The target is sporulation protein YabP from Eubacteriales.

Target sequence: MVDPKITNEAKASHNLILNNRKKADMTGVTDVDNFNEDYILLHTELGYMEIRGSSLRIVKLDVENKKLSVEGEIAAIIYDDKSAKKATKGFWGK

Starting binder sequence: SLKELFEEIKREVIEKFKYIDAGVSEKDIRILIRRIVRRSLEKNGYSLAILDVIVEKLLEIVKEAQ

All structures and outcomes described here were predicted by computation, and none was measured in an experiment.

The first round tested R39N, and predicted binding was essentially unchanged. Arg39, in the binder's second helix, had formed salt bridges with the target's Asp31 and Asp33. Neutral asparagine cannot form such bridges, but the variant could not be placed reliably on the target, so its contacts were unknown. The starting design remained the current lead.

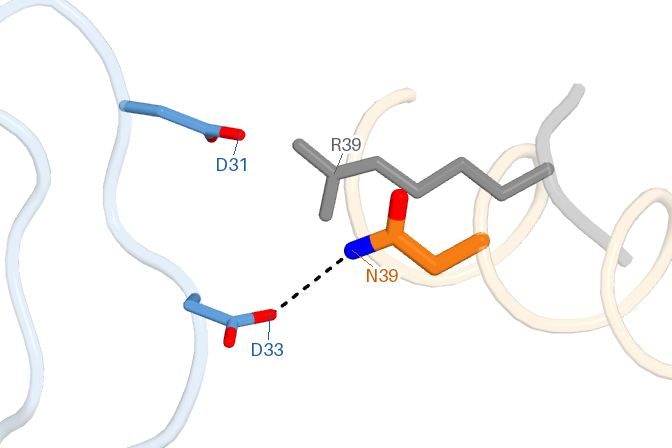
R39N beside the target's Asp31 and Asp33, with the old side chain in gray, the new one in orange and target residues in blue. Each close-up shows one of several predicted models, with close polar atoms joined by dashes; the description keeps to bonds found in a majority of the models.

Next came Y19L with D28E, a pair predicted to improve binding. In the first helix, Leu19 kept tyrosine's backbone hydrogen bond to the target's Ile58 and its contact with Asn36 and Glu37, though not with Phe35. In the second helix, Glu28 still lay against the target's Leu61 and Val63, near the like-charged Asp62, but lacked the hydrogen bond Asp28 had made to the Val63 backbone.

Elsewhere, the binder's Leu32 gained contact with the target's Val32 and Leu61, and its Lys16 bonded to the Phe35 backbone, while its Ile20 and Arg35 lost contact with the target's Ile58 and Thr30, respectively. This round could not credit either mutation alone, and both entered the current lead.

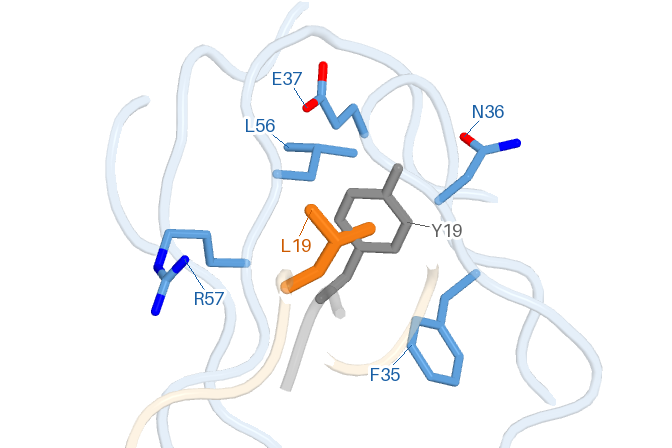
Y19L with the target's Phe35, Asn36, Glu37, Leu56 and Arg57.

With V24A, the design ranked worse. Val24, in the loop between the binder's first two helices, had only grazed the target's strand from Ile58 to Leu61, and the alanine variant had no dependable pose. Valine's extra bulk may have supported the loop, although such light contact explained little.

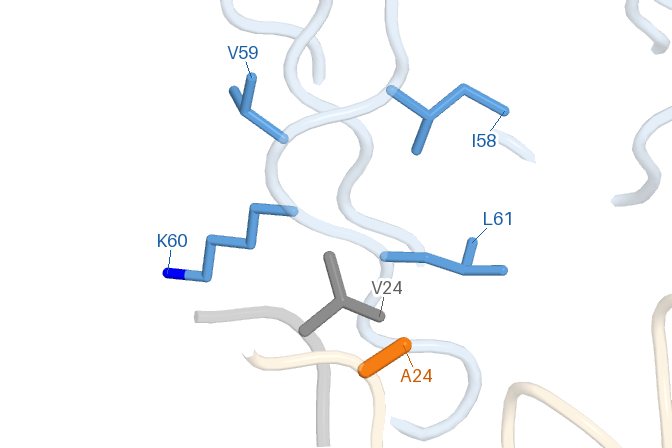
V24A near the target's Ile58, Val59, Lys60 and Leu61.

Combining L19Q and D21E made predicted binding much weaker. Leu19 and the loop residue Asp21 had each hydrogen-bonded, backbone to backbone, with the target's Ile58, and Asp21 had rested on Val59. A polar residue at 19 or a longer one at 21 might have disturbed this pairing, but the variant's placement was too uncertain to tell.

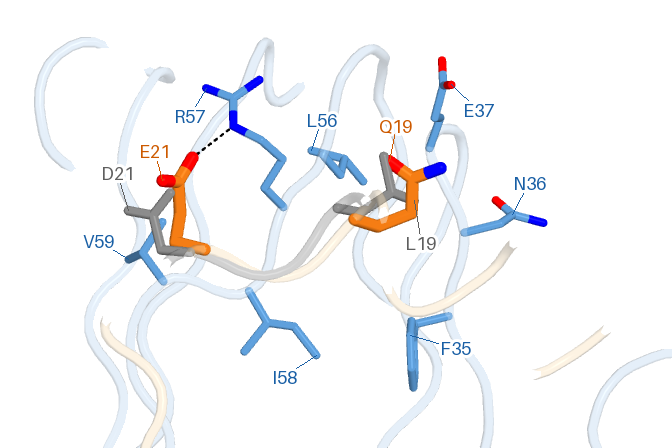
L19Q and D21E with the target's Phe35 to Glu37 and Leu56 to Val59.

R39N was then tried on the current lead, and predicted binding was improved. In this background Arg39 had no salt bridges, only a hydrogen bond to the backbone of the target's Asp33. Asn39 kept that bond, and the binder's Ile36 gained contact with the target's Phe35. The differing outcomes suggested that shortening arginine could pay once its charge was no longer in use. Asn39 was carried forward.

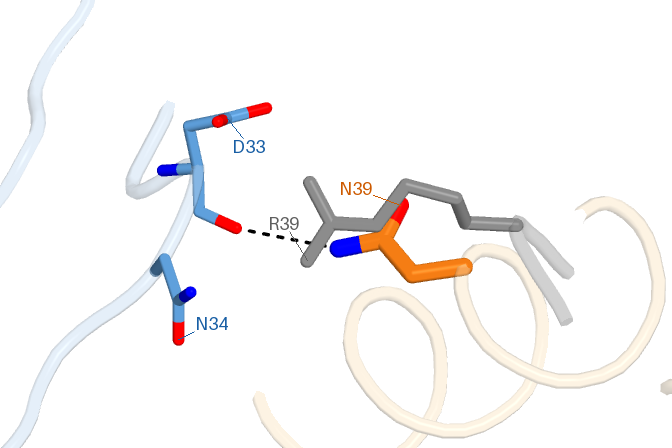
R39N next to the target's Asp33 and Asn34.

The pair I20A and R35E ranked far worse. Ile20, in the loop, had leaned on the target's Phe35, while Arg35, in the second helix, had formed salt bridges with the target's Asp31 and Asp33. No reliable pose emerged. Alanine would cover less of the aromatic ring and glutamate would face like charges, so either mutation could have been responsible.

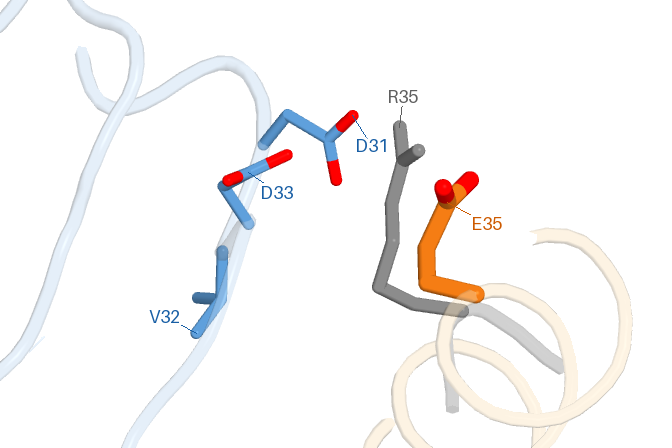
R35E, laid onto the earlier design's pose, with the target's Asp31, Val32 and Asp33.

L19Y together with I31S left the design much less likely to bind, by the model. Leu19 by now touched the target's Phe35 as well as Asn36 and Glu37, and Ile31, in the second helix, covered the target's Val63. Small, polar serine would be a poor partner for valine, but the variant's position was unresolved and the two effects could not be separated.

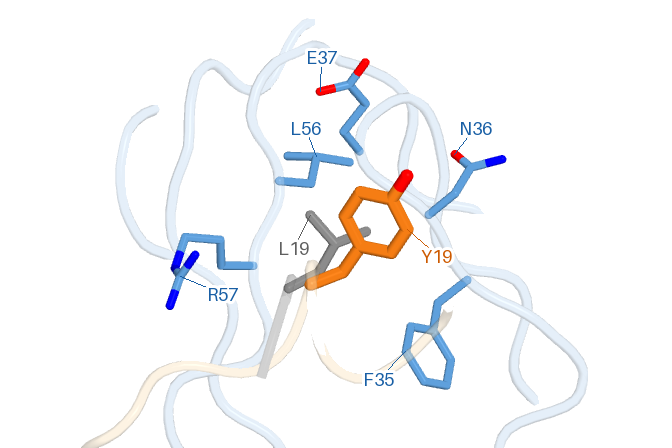
L19Y beside the target's Phe35, Asn36, Glu37, Leu56 and Arg57.

On its own, K16D was predicted to impair binding severely. From the first helix, Lys16 had hydrogen-bonded to the target's Asn34 and the Phe35 backbone while lying against Phe35. The variant gave no trustworthy pose. Aspartate is short and cannot donate those bonds, and its charge probably suited this acidic stretch of the target poorly.

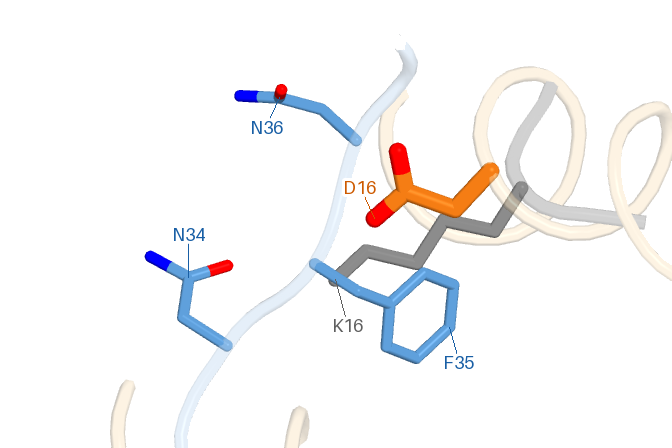
K16D with the target's Asn34, Phe35 and Asn36.

Predicted binding was sharply reduced by L19I with E28L, and the model settled on no clear complex. Isoleucine branches closer to the backbone than leucine, which may have altered the fit against the target's Phe35 to Glu37. Glu28 in the current lead hydrogen-bonded to the backbone of the target's Val63, something a leucine side chain cannot do.

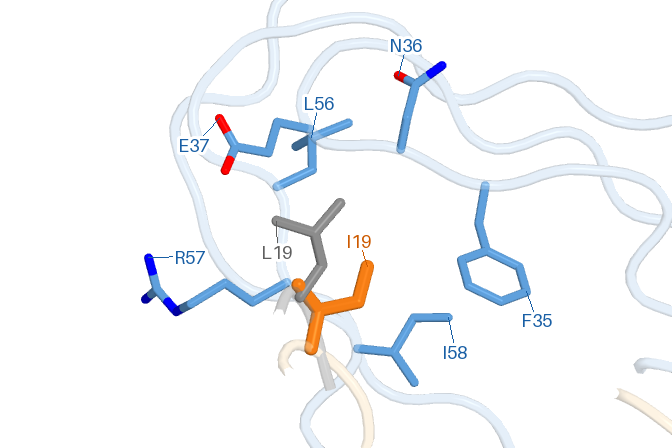
L19I among the target's Phe35 to Glu37 and Leu56 to Ile58.

D21E alone ranked far worse. In the current lead, Asp21 formed a salt bridge with the target's Arg57, besides its backbone bond to Ile58 and its contact with Val59. Glutamate preserved the charge, yet the variant could not be positioned with confidence. Its extra length was the likely problem, and may also have hurt the earlier pairing with L19Q.

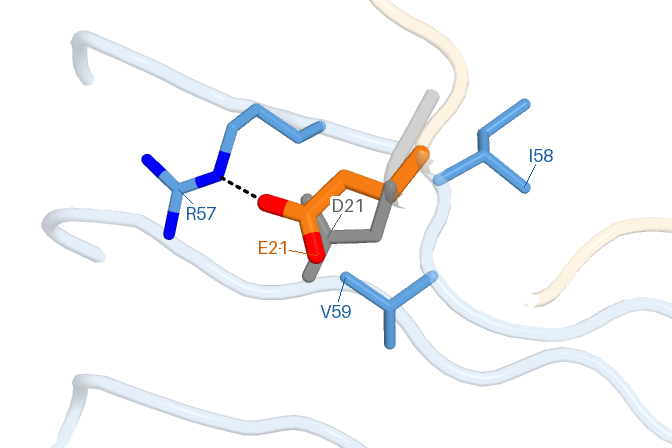
D21E by the target's Arg57, Ile58 and Val59.

The following round made L59M, and predicted binding was much stronger. Neither leucine nor methionine at this site in the binder's third helix made lasting contact with the target. The binder's Leu32 did gain contact with the target's Ile58, so flexible methionine may have adjusted how the helices sat together, though the contacts did not establish this. Met59 joined the current lead.

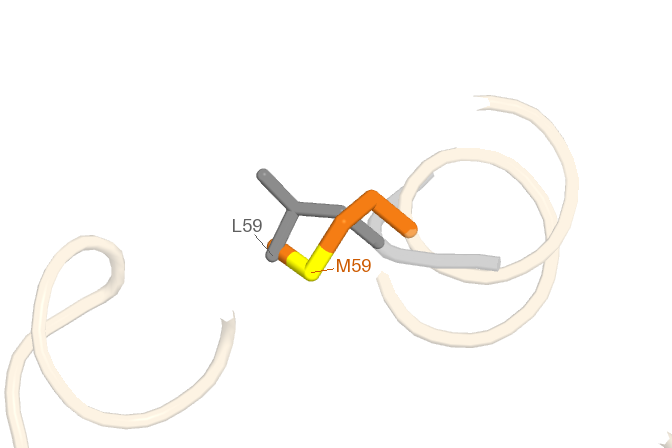
L59M, with no target residue close enough to be drawn.

Taken singly, L19Y was predicted to impair binding greatly. Tyr19 touched the same target residues as leucine, Phe35, Asn36 and Glu37, and kept the backbone bond to Ile58, so the contacts did not explain the drop. The result did suggest that leucine had contributed to the gain in the second round.

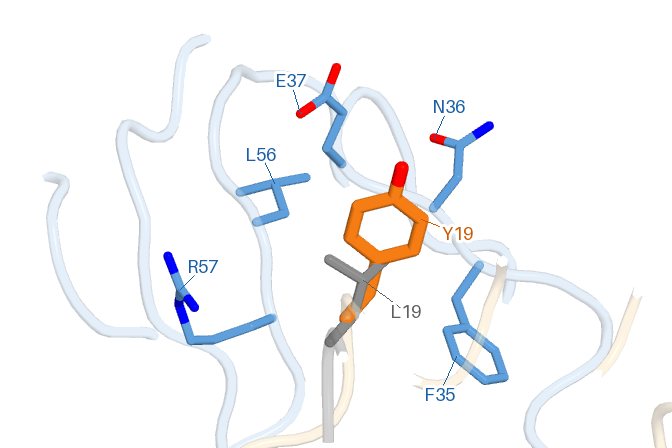
L19Y with the target's Phe35, Asn36, Glu37, Leu56 and Arg57.

After K27V, the design was far less likely to bind, by the model. Lys27, in the second helix, had formed a salt bridge with the target's Glu64. The variant had no well-defined pose, but valine lacks the necessary charge and reach and is also less favorable in a helix.

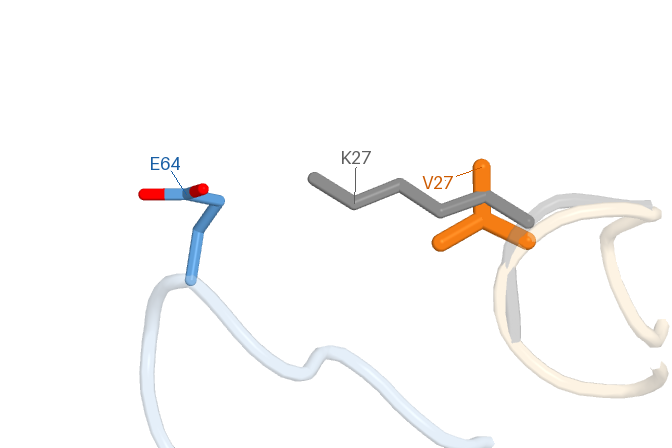
K27V, laid onto the earlier design's pose, with the target's Glu64.

E28I also gave much weaker predicted binding, with no dependable placement. Glu28 had nestled against the target's Leu61 and Val63 and bonded to the Val63 backbone. Isoleucine removed a negative charge near the target's Asp62, which might have seemed helpful. As with leucine here, losing the polar group apparently mattered more.

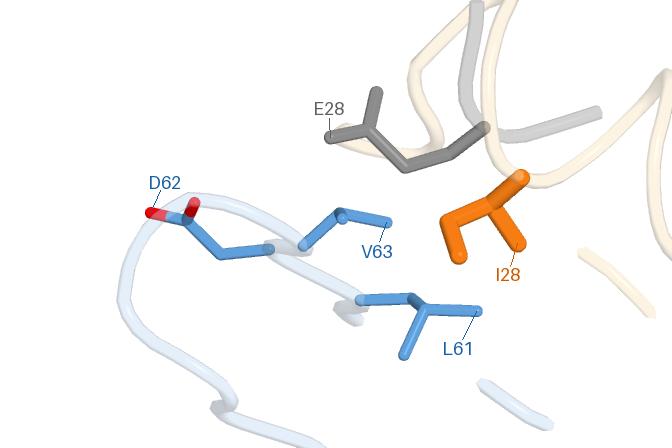
E28I against the target's Leu61, Asp62 and Val63.

The combination of L19H and I20L ranked far worse. Both original residues had touched the target's Phe35, and Leu19 had also bonded to the Ile58 backbone. A polar ring at 19 or different branching at 20 could have upset that fit, but the pose was too doubtful to single out either.

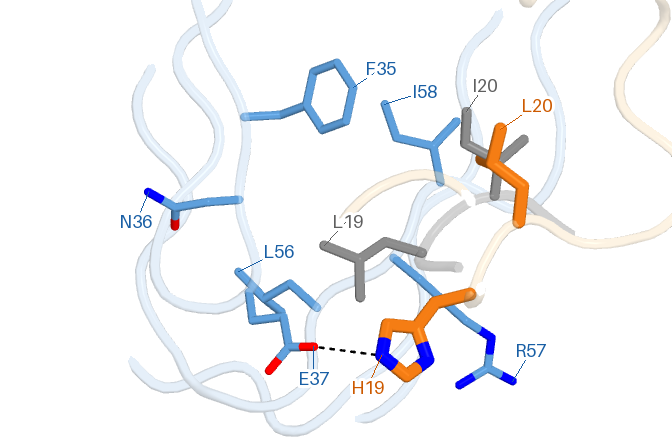
L19H and I20L with the target's Phe35 to Glu37 and Leu56 to Ile58.

With L19F, predicted binding was greatly reduced. Phe19 retained leucine's contacts, and the binder's Val24 gained one with the target's Val59. However, the binder's Leu32 lost the target's Ile58, its Arg35 stopped resting on the target's Asp33, and its Asn39 lost the bond to that residue's backbone. The ring may have shifted the binder, and since tyrosine also fared poorly, aromatic bulk seemed ill suited here.

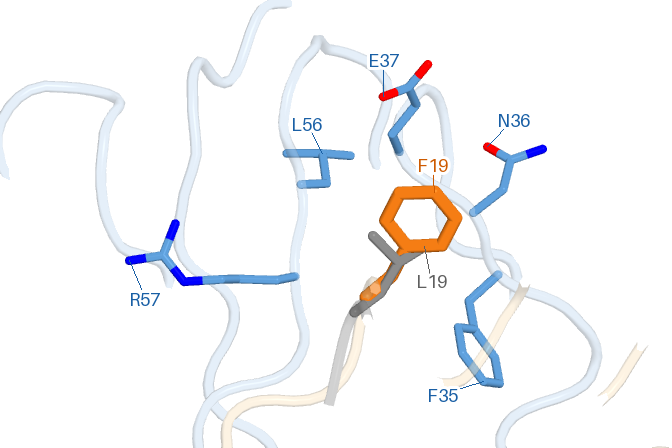
L19F near the target's Phe35, Asn36, Glu37, Leu56 and Arg57.

E15R and D21S together were predicted to improve binding. Position 15, in the first helix, had no persistent target contact before or after. Ser21 gave up the salt bridge to the target's Arg57 but kept the backbone bond to Ile58 and the contact with Val59. Set beside D21E, this suggested that small size mattered more than charge at 21. Both mutations also made the binder more positive, perhaps suiting the acidic site, but neither was tested alone. Both passed into the current lead.

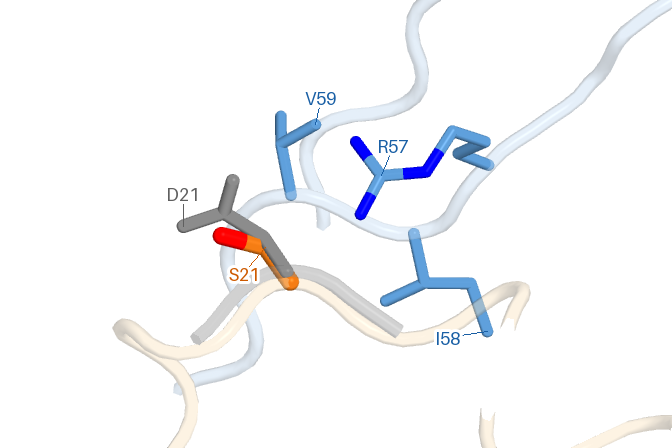
D21S with the target's Arg57, Ile58 and Val59.

Pairing I31L with R35L made predicted binding weaker. Leu31 touched the target's Val63 and Trp92, as isoleucine had. Leu35 lay against the target's Val32, Asp33, Phe35 and Trp92, but lost arginine's salt bridges to Asp31 and Asp33 and its hydrogen bond to the Val32 backbone. The binder's Leu32 also lost contact with the target's Val32. The new nonpolar contact probably failed to repay these losses, although I31L may have contributed.

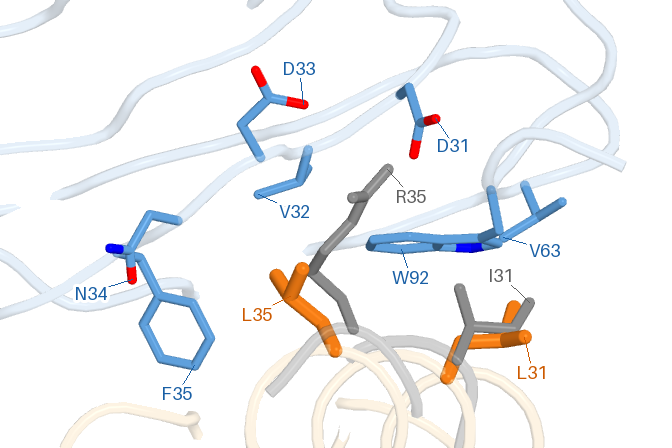
R35L and I31L with the target's Asp31 to Phe35, Val63 and Trp92.

L19F with A65L ranked far worse. Phe19 kept the backbone bond to the target's Ile58 and touched Asn36 and Glu37, but no longer Phe35, and the binder's Glu28 lost its hold on the target's Val63. Position 65, in the third helix, made no stable target contact with either side chain. Phenylalanine had already fared badly alone, making it the likelier cause.

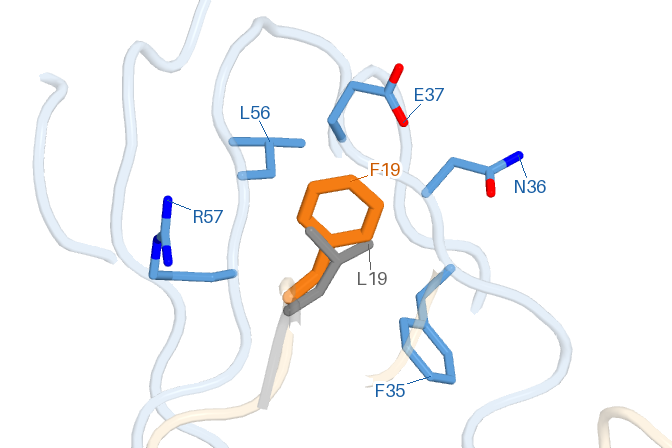
L19F beside the target's Phe35, Asn36, Glu37, Leu56 and Arg57.

The best design overall carried E15R, Y19L, D21S, D28E, R39N and L59M. It ranked far better than the start, and its interface was predicted with confidence.

Final binder sequence: SLKELFEEIKREVIRKFKLISAGVSEKEIRILIRRIVRNSLEKNGYSLAILDVIVEKLMEIVKEAQ

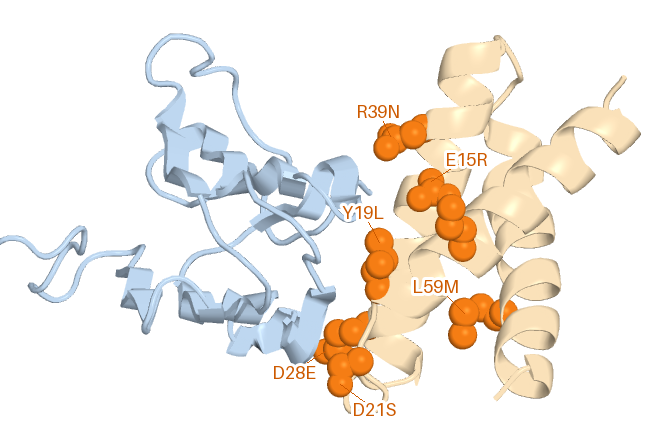
The final complex, with the target in pale blue, the binder in pale orange and side chains that differ from the start as orange spheres.

Against YabP, the predictions favored a binder whose residues 19 and 21 paired with the backbone of the target's Ile58, with leucine at 19 and a short side chain at 21. The binder's nonpolar Ile20, Leu32 and Ile36 gathered on the target's Phe35, while its Ile31 covered the target's Val63 and Trp92. Away from the main contacts, valine was preferred to alanine at 24 and methionine to leucine at 59.

Around this core, the favored binder offered Lys16 to the target's Asn34 and Phe35, Lys27 to Glu64, and Arg35 to Asp31 and Asp33. Its Glu28, Arg38 and Asn39 hydrogen-bonded to the backbone of the target's Val63, Gly93 and Asp33, respectively. The predictions argued against aromatic rings at 19, glutamate at 21, nonpolar residues at 28, and giving up the positive charge at 16, 27 or, less certainly, 35.